Student: An exposed phenylalanine stands out at this site on the endoribonuclease YbeY, where a greasy loop runs beside strands carrying charged side chains.

The target is: MSKVTVDLQMAFDGTGVPSKTLFEAWAEAAWQGENPTEVTIRIVDNDESRELNHQYRGKDKPTNVLSFPFEAPAGITVPLAGDLVICAPVVEQEAREQNKDAVAHWAHMVVHGMLHLQGYDHIEVNEAEVMEALEIRLLAQLGFANPYEAEETEPDS

The starting minibinder is: QRRRRRFREFRRSLFEKLKRYLEEIIENNPKLSPETKEYLYYALDYAEAELDEILDSDDNSFKDAFAVRDFALEVVAENL

Predicted structure:
Amino acid sequence: MSKVTVDLQMAFDGTGVPSKTLFEAWAEAAWQGENPTEVTIRIVDNDESRELNHQYRGKDKPTNVLSFPFEAPAGITVPLAGDLVICAPVVEQEAREQNKDAVAHWAHMVVHGMLHLQGYDHIEVNEAEVMEALEIRLLAQLGFANPYEAEETEPDS
Amino acid sequence: QRRRRRFREFRRSLFEKLKRYLEEIIENNPKLSPETKEYLYYALDYAEAELDEILDSDDNSFKDAFAVRDFALEVVAENL
Repeated sequence: MSKVTVDLQMAFDGTGVPSKTLFEAWAEAAWQGENPTEVTIRIVDNDESRELNHQYRGKDKPTNVLSFPFEAPAGITVPLAGDLVICAPVVEQEAREQNKDAVAHWAHMVVHGMLHLQGYDHIEVNEAEVMEALEIRLLAQLGFANPYEAEETEPDS
Repeated sequence: QRRRRRFREFRRSLFEKLKRYLEEIIENNPKLSPETKEYLYYALDYAEAELDEILDSDDNSFKDAFAVRDFALEVVAENL
């Protein structure tokens, strides 16, 4: 029985976006919790990514992935991990620029976003090392090479 | 226009998902009286209406939208 349900929202009109089945496999691999959960994965264009990044992070530019964790107060358990907003044009451009397989780069974005939803952080050096090590292990379990091997652009949070 | 409408629908769909989970929690709690369940359902409907007003305003404040979500969570948690 799958532990992670993906609500895939397509707000991008182009091609090249992986199947829902792939998003489910990647999100499940990255879920460290013991209980079932649901995540929204919204696929957007540059304009929507820029708008959300500006309104939520103060940066007026598109970004590869935005993570919106869900946190419930004590005494309530709701099976919602949060939301990922992934900008397809940025992911595809980064894959080309870094000479990465597009599917591998998509998988990295999902794993990275899922770890952020679970409280991993990328701001401090120690936190980044812990998170990157976990990303490498999870992606290897999915059959992908180490995404940090060439010191390419890292996913934004 | 269409982009603003899709963005509003995105934020509303997230609240709608939460509302369904909260309604299941309310419905399945045998310790809640029918009167308390009715009050909580009304509070959730009120929160949804407040969210719709925020999302339709020109001053589409995301802090205020999060406050509506937090209100819905708190009112249910306080009455379980």

What surrounds that phenylalanine?

Tutor: The target's F70 shares its loop with P73, I76, V78 and L80. The binder's first helix crosses the strands, and its third meets the loop. All structures here are computed, and every gain, loss or lack of change is an estimate rather than a measurement.

Student: What does L73N do in the binder's third helix?

Tutor: Predicted binding is reduced. Leucine rests against the target's F70 and P73, while asparagine keeps only P73. A small polar amide probably covers this oily surface poorly.

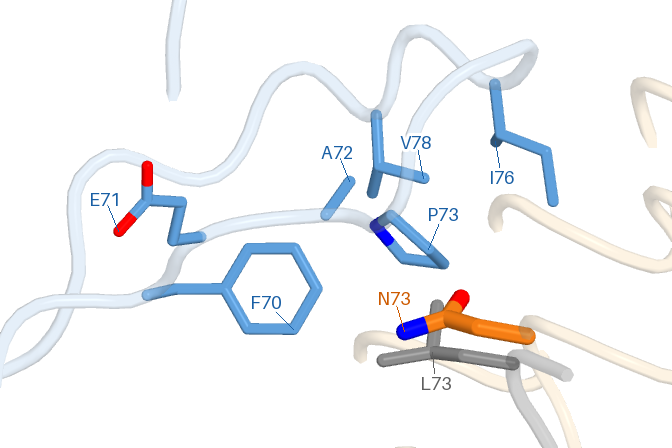
L73N near the target's F70 and P73, with the old side chain gray, the new one orange and target residues blue. Throughout, dashed lines are the polar contacts of just the one model drawn; a bond that most other predictions lack is treated as absent in the text.

Student: And F10W, in the first helix?

Tutor: The modelled interaction gets stronger. Phenylalanine touches the target's R42 and V85. Tryptophan keeps both, reaches L52, F68 and D83, and forms a hydrogen bond to D83. Its larger ring, with an NH donor, seems suited to this partly greasy, partly charged patch. This becomes the best design so far.

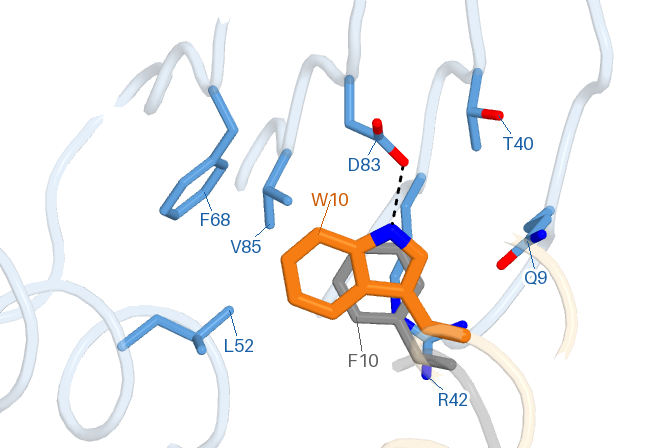
F10W among the target's R42, L52, F68, D83 and V85.

Student: With that tryptophan kept, what about R69W in the third helix?

Tutor: It is predicted to be harmful. Arginine lies against the target's F70, whereas tryptophan finds no stable partner. A flexible chain may settle on that ring more easily than a rigid one.

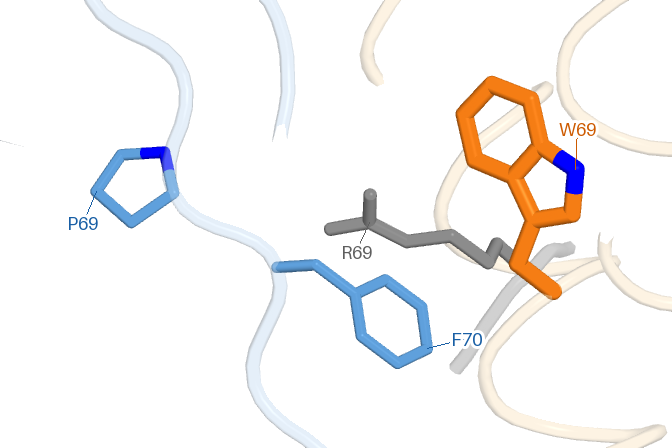
R69W beside the target's P69 and F70.

Student: How does L18Y fare in the first helix?

Tutor: Computed binding goes down sharply, and the complex cannot be placed reliably. Leucine nestles against the target's F70 and L80. Tyrosine may be too bulky there, but without a trustworthy structure that is a guess.

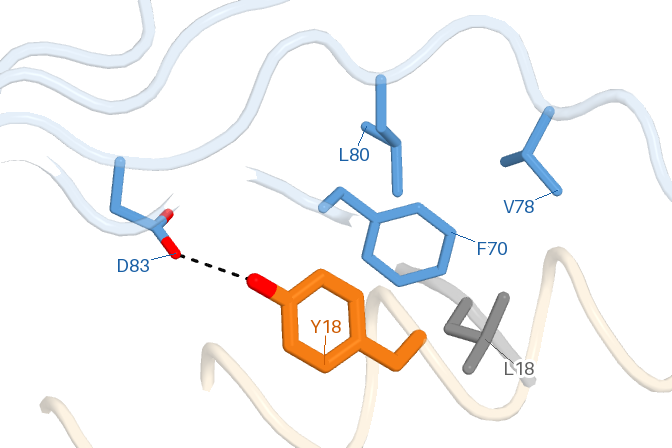
L18Y near the target's F70, V78 and L80.

Student: What about L80P, at the binder's own last residue?

Tutor: That design is predicted to bind far more weakly. Leucine only grazes the target's G75 and I76, and proline makes no lasting contact. The binder's L22 also loses the target's I76, and its R11 loses Y56. The small local change doesn't explain so large a drop.

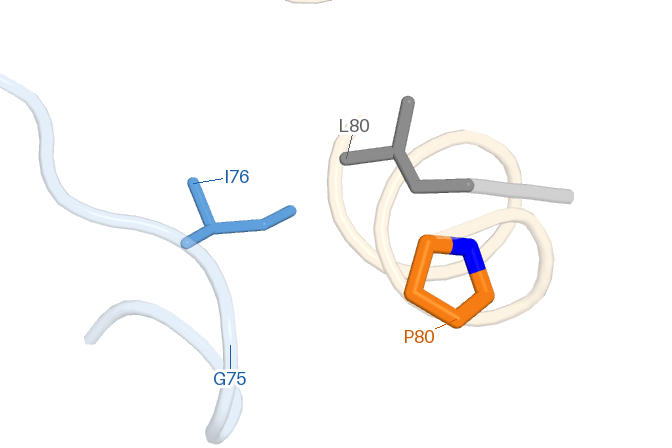
L80P near the target's G75 and I76.

Student: What happens with F62L in the third helix?

Tutor: Predicted binding is improved. In the best design so far, this phenylalanine has no consistent contact. Leucine fits against the target's Q55, Y56 and F68, and a backbone hydrogen bond to Q55 forms. The smaller side chain may let the backbone approach. Meanwhile, the binder's R11 trades the target's Y56 for a salt bridge with D83. F62L is carried forward alongside F10W.

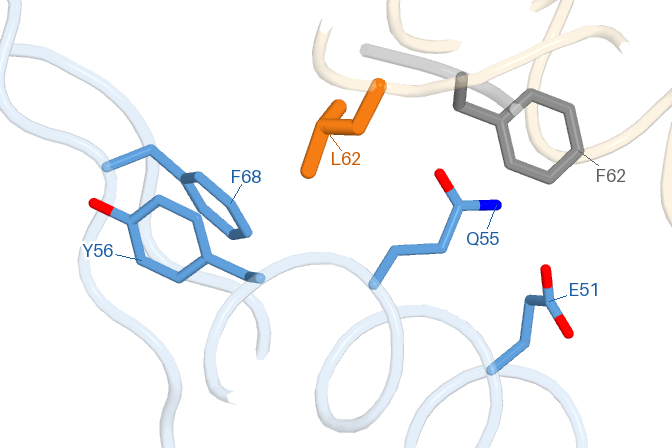
F62L beside the target's Q55, Y56 and F68.

Student: On that design, what does L73F do?

Tutor: The modelled interaction gets weaker. Phenylalanine keeps leucine's contacts with the target's F70, P73 and I76 and adds A72, but the binder's L18 loses the target's L80. Perhaps the ring shifts the neighbouring packing, so touching more need not mean fitting better.

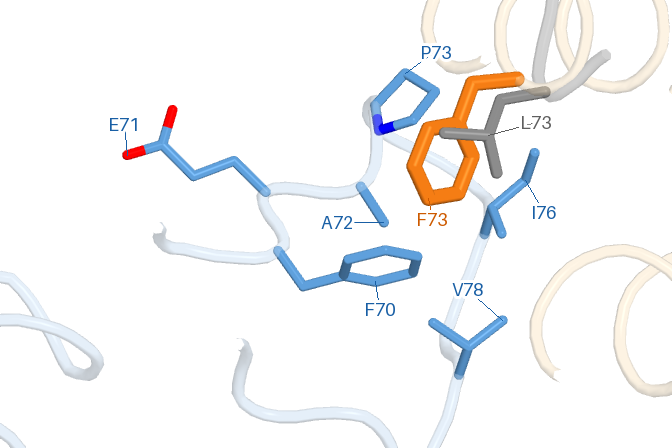
L73F against the target's F70, A72, P73 and I76.

Student: And L14R, in the first helix?

Tutor: Computed binding goes up. Leucine only brushes the target's L80 and D83. Arginine forms salt bridges with D7 and E38, and both lies against and hydrogen-bonds to T40. The binder's K17 gives up D7 and T40, but the long, positive arginine appears to serve this acidic patch well. With F10W and F62L, it makes the best design so far.

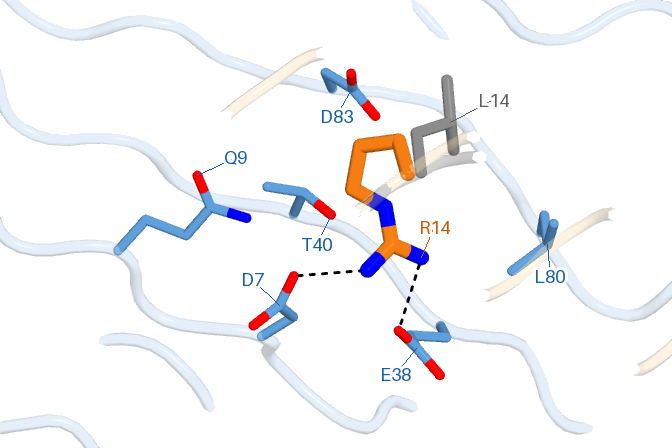
L14R facing the target's D7, E38 and T40.

Student: What about its neighbour, with S13A?

Tutor: Predicted binding is reduced. Serine hydrogen-bonds to the target's Q9, and alanine has no hydroxyl to do so. New salt bridges elsewhere apparently fail to compensate.

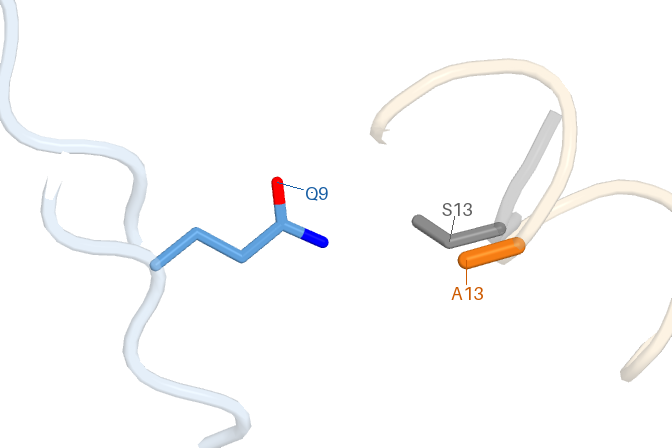
S13A beside the target's Q9.

Student: How does L73M compare with the leucine?

Tutor: It is predicted to be harmless, with no clear gain, so leucine stays. Methionine keeps the target's F70 and P73 and exchanges I76 for A72. Taken with asparagine and phenylalanine, this suggests the position prefers a medium-sized, nonaromatic hydrophobic chain.

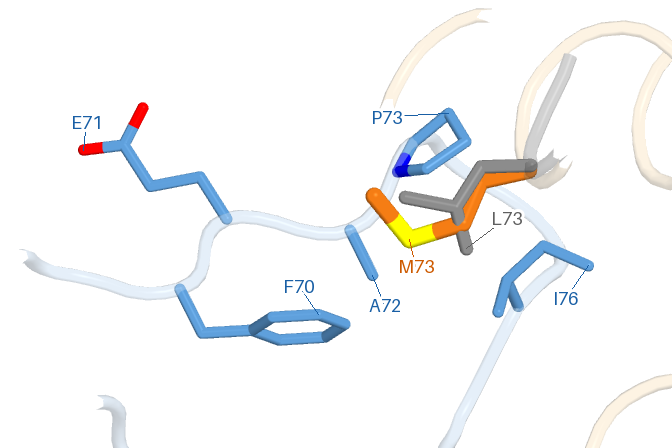
L73M near the target's F70, A72, P73 and I76.

Student: And D70N, in the binder's third helix?

Tutor: Predicted binding is essentially unchanged. Neither aspartate nor asparagine holds a contact with the target, so the charge seems to matter little. The mutation is not kept.

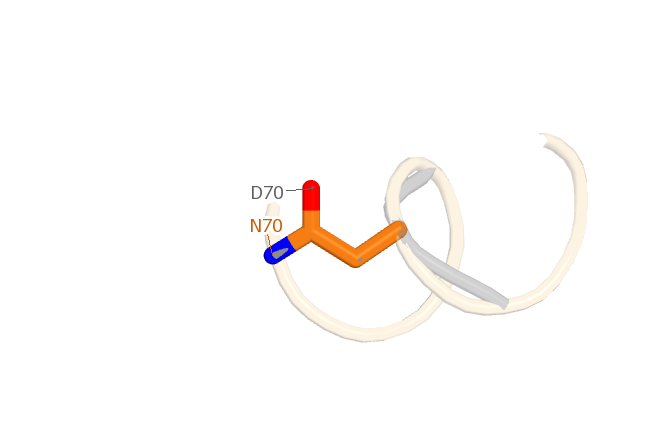
D70N, with no target residue close enough to be drawn.

Student: What does V76A do, further along that helix?

Tutor: The modelled interaction gets much weaker. Valine presses on the target's I76, and alanine falls short. The binder's R14 also swaps the target's D7 and E38 for D83. This small hydrophobic contact may help hold the whole binder in position.

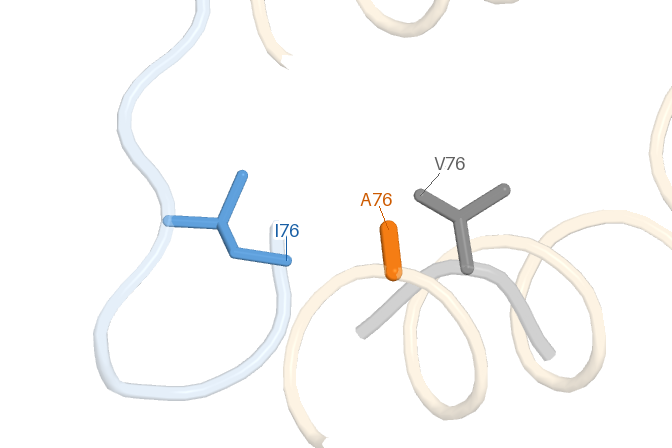
V76A opposite the target's I76.

Student: What about W10E in the first helix?

Tutor: Computed binding goes down steeply. Tryptophan spans the target's Q9, R42, L52, F68, D83 and V85, while glutamate retains only Q9. The hydrogen bond to D83 goes too. Glutamate probably leaves the greasy surface uncovered and brings a negative charge near that aspartate.

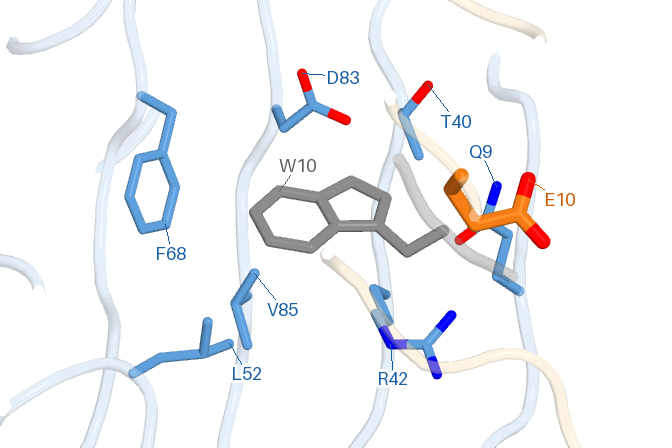
W10E among the target's Q9, R42, L52, F68, D83 and V85.

Student: And E74Q in the third helix?

Tutor: Computed binding stays about level. Glutamate has no regular partner, and glutamine just skims the target's P73, so the position seems peripheral. Glutamate remains.

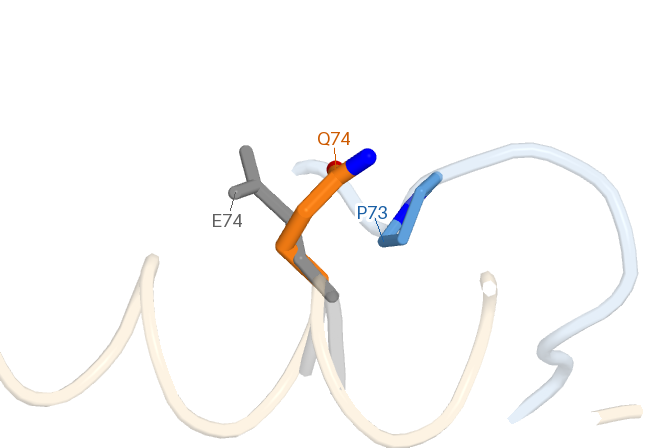
E74Q near the target's P73.

Student: How does K17Y fare in the first helix?

Tutor: It is predicted to be harmless but no better, and lysine stays. The salt bridge with the target's E38 gives way to tyrosine lying against E38 and L80. The binder's L18 and Y21 also shift their contacts along the target's loop. Gains and losses may roughly cancel.

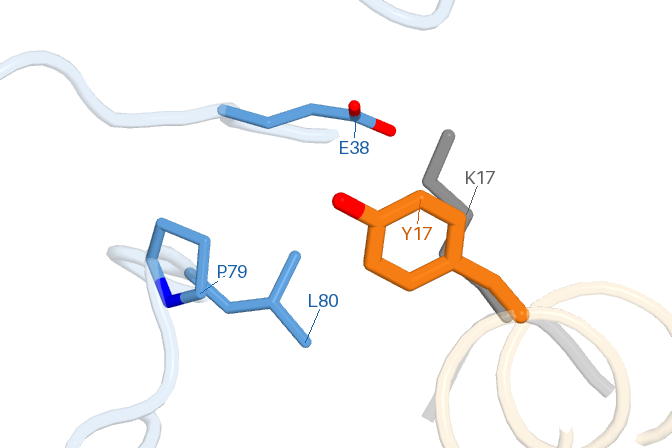
K17Y beside the target's E38, P79 and L80.

Student: And R14Y, in the same helix?

Tutor: This design is predicted to bind more weakly. Tyrosine leans on the target's D83 and loses arginine's links to D7, E38 and T40. The binder's K17 picks up D7 and T40 again, as it does when leucine occupies position 14. Both uncharged residues fare worse than arginine, which suggests positive charge matters here.

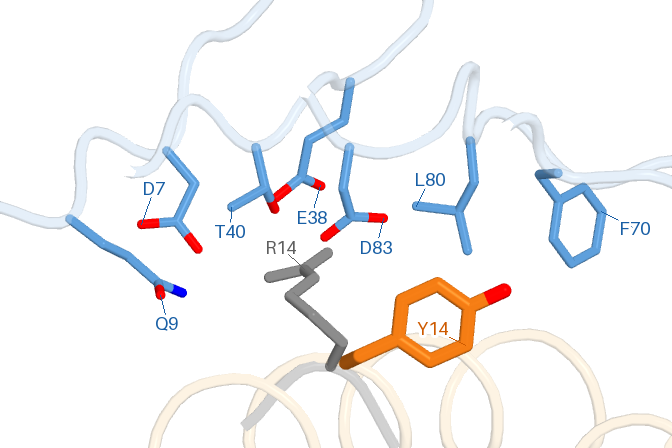
R14Y near the target's D7, E38, T40 and D83.

Student: Which design is best overall?

Tutor: The one combining F10W, F62L and L14R. Its predicted binding is greatly improved over the start, and its interface is modelled with confidence.

Its sequence is: QRRRRRFREWRRSRFEKLKRYLEEIIENNPKLSPETKEYLYYALDYAEAELDEILDSDDNSLKDAFAVRDFALEVVAENL

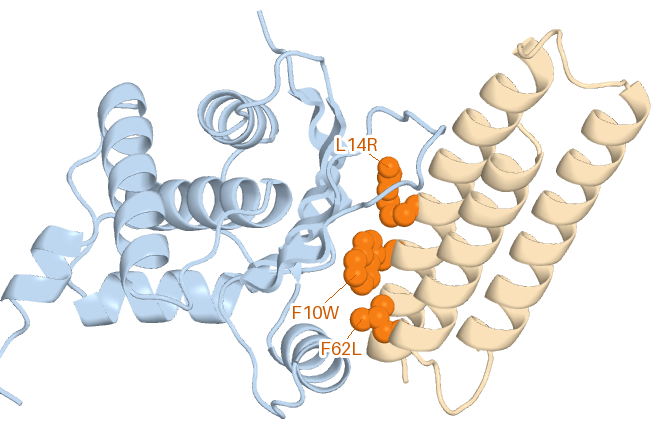
The final complex, with the target pale blue, the binder pale orange and the side chains that differ from the start as orange spheres.

Student: So what does this target want from a binder?

Tutor: Along the first helix, the predictions favor tryptophan at binder position 10, covering the target's L52, F68 and V85 while hydrogen-bonding to D83. They favor arginine at 14 for the target's D7 and E38, and serine at 13 for its Q9.

Elsewhere they favor moderately sized hydrophobic side chains on the binder: leucine at 62 against the target's Q55 and F68, and leucine at 18, leucine or methionine at 73 and valine at 76 against the loop bearing F70 and I76. Binder positions 17, 70 and 74 tolerate the substitutions tried.

The predictions argue against an acid at binder position 10, tyrosine at 14 or 18, tryptophan at 69, asparagine or phenylalanine at 73, alanine at 13 or 76, and proline at 80.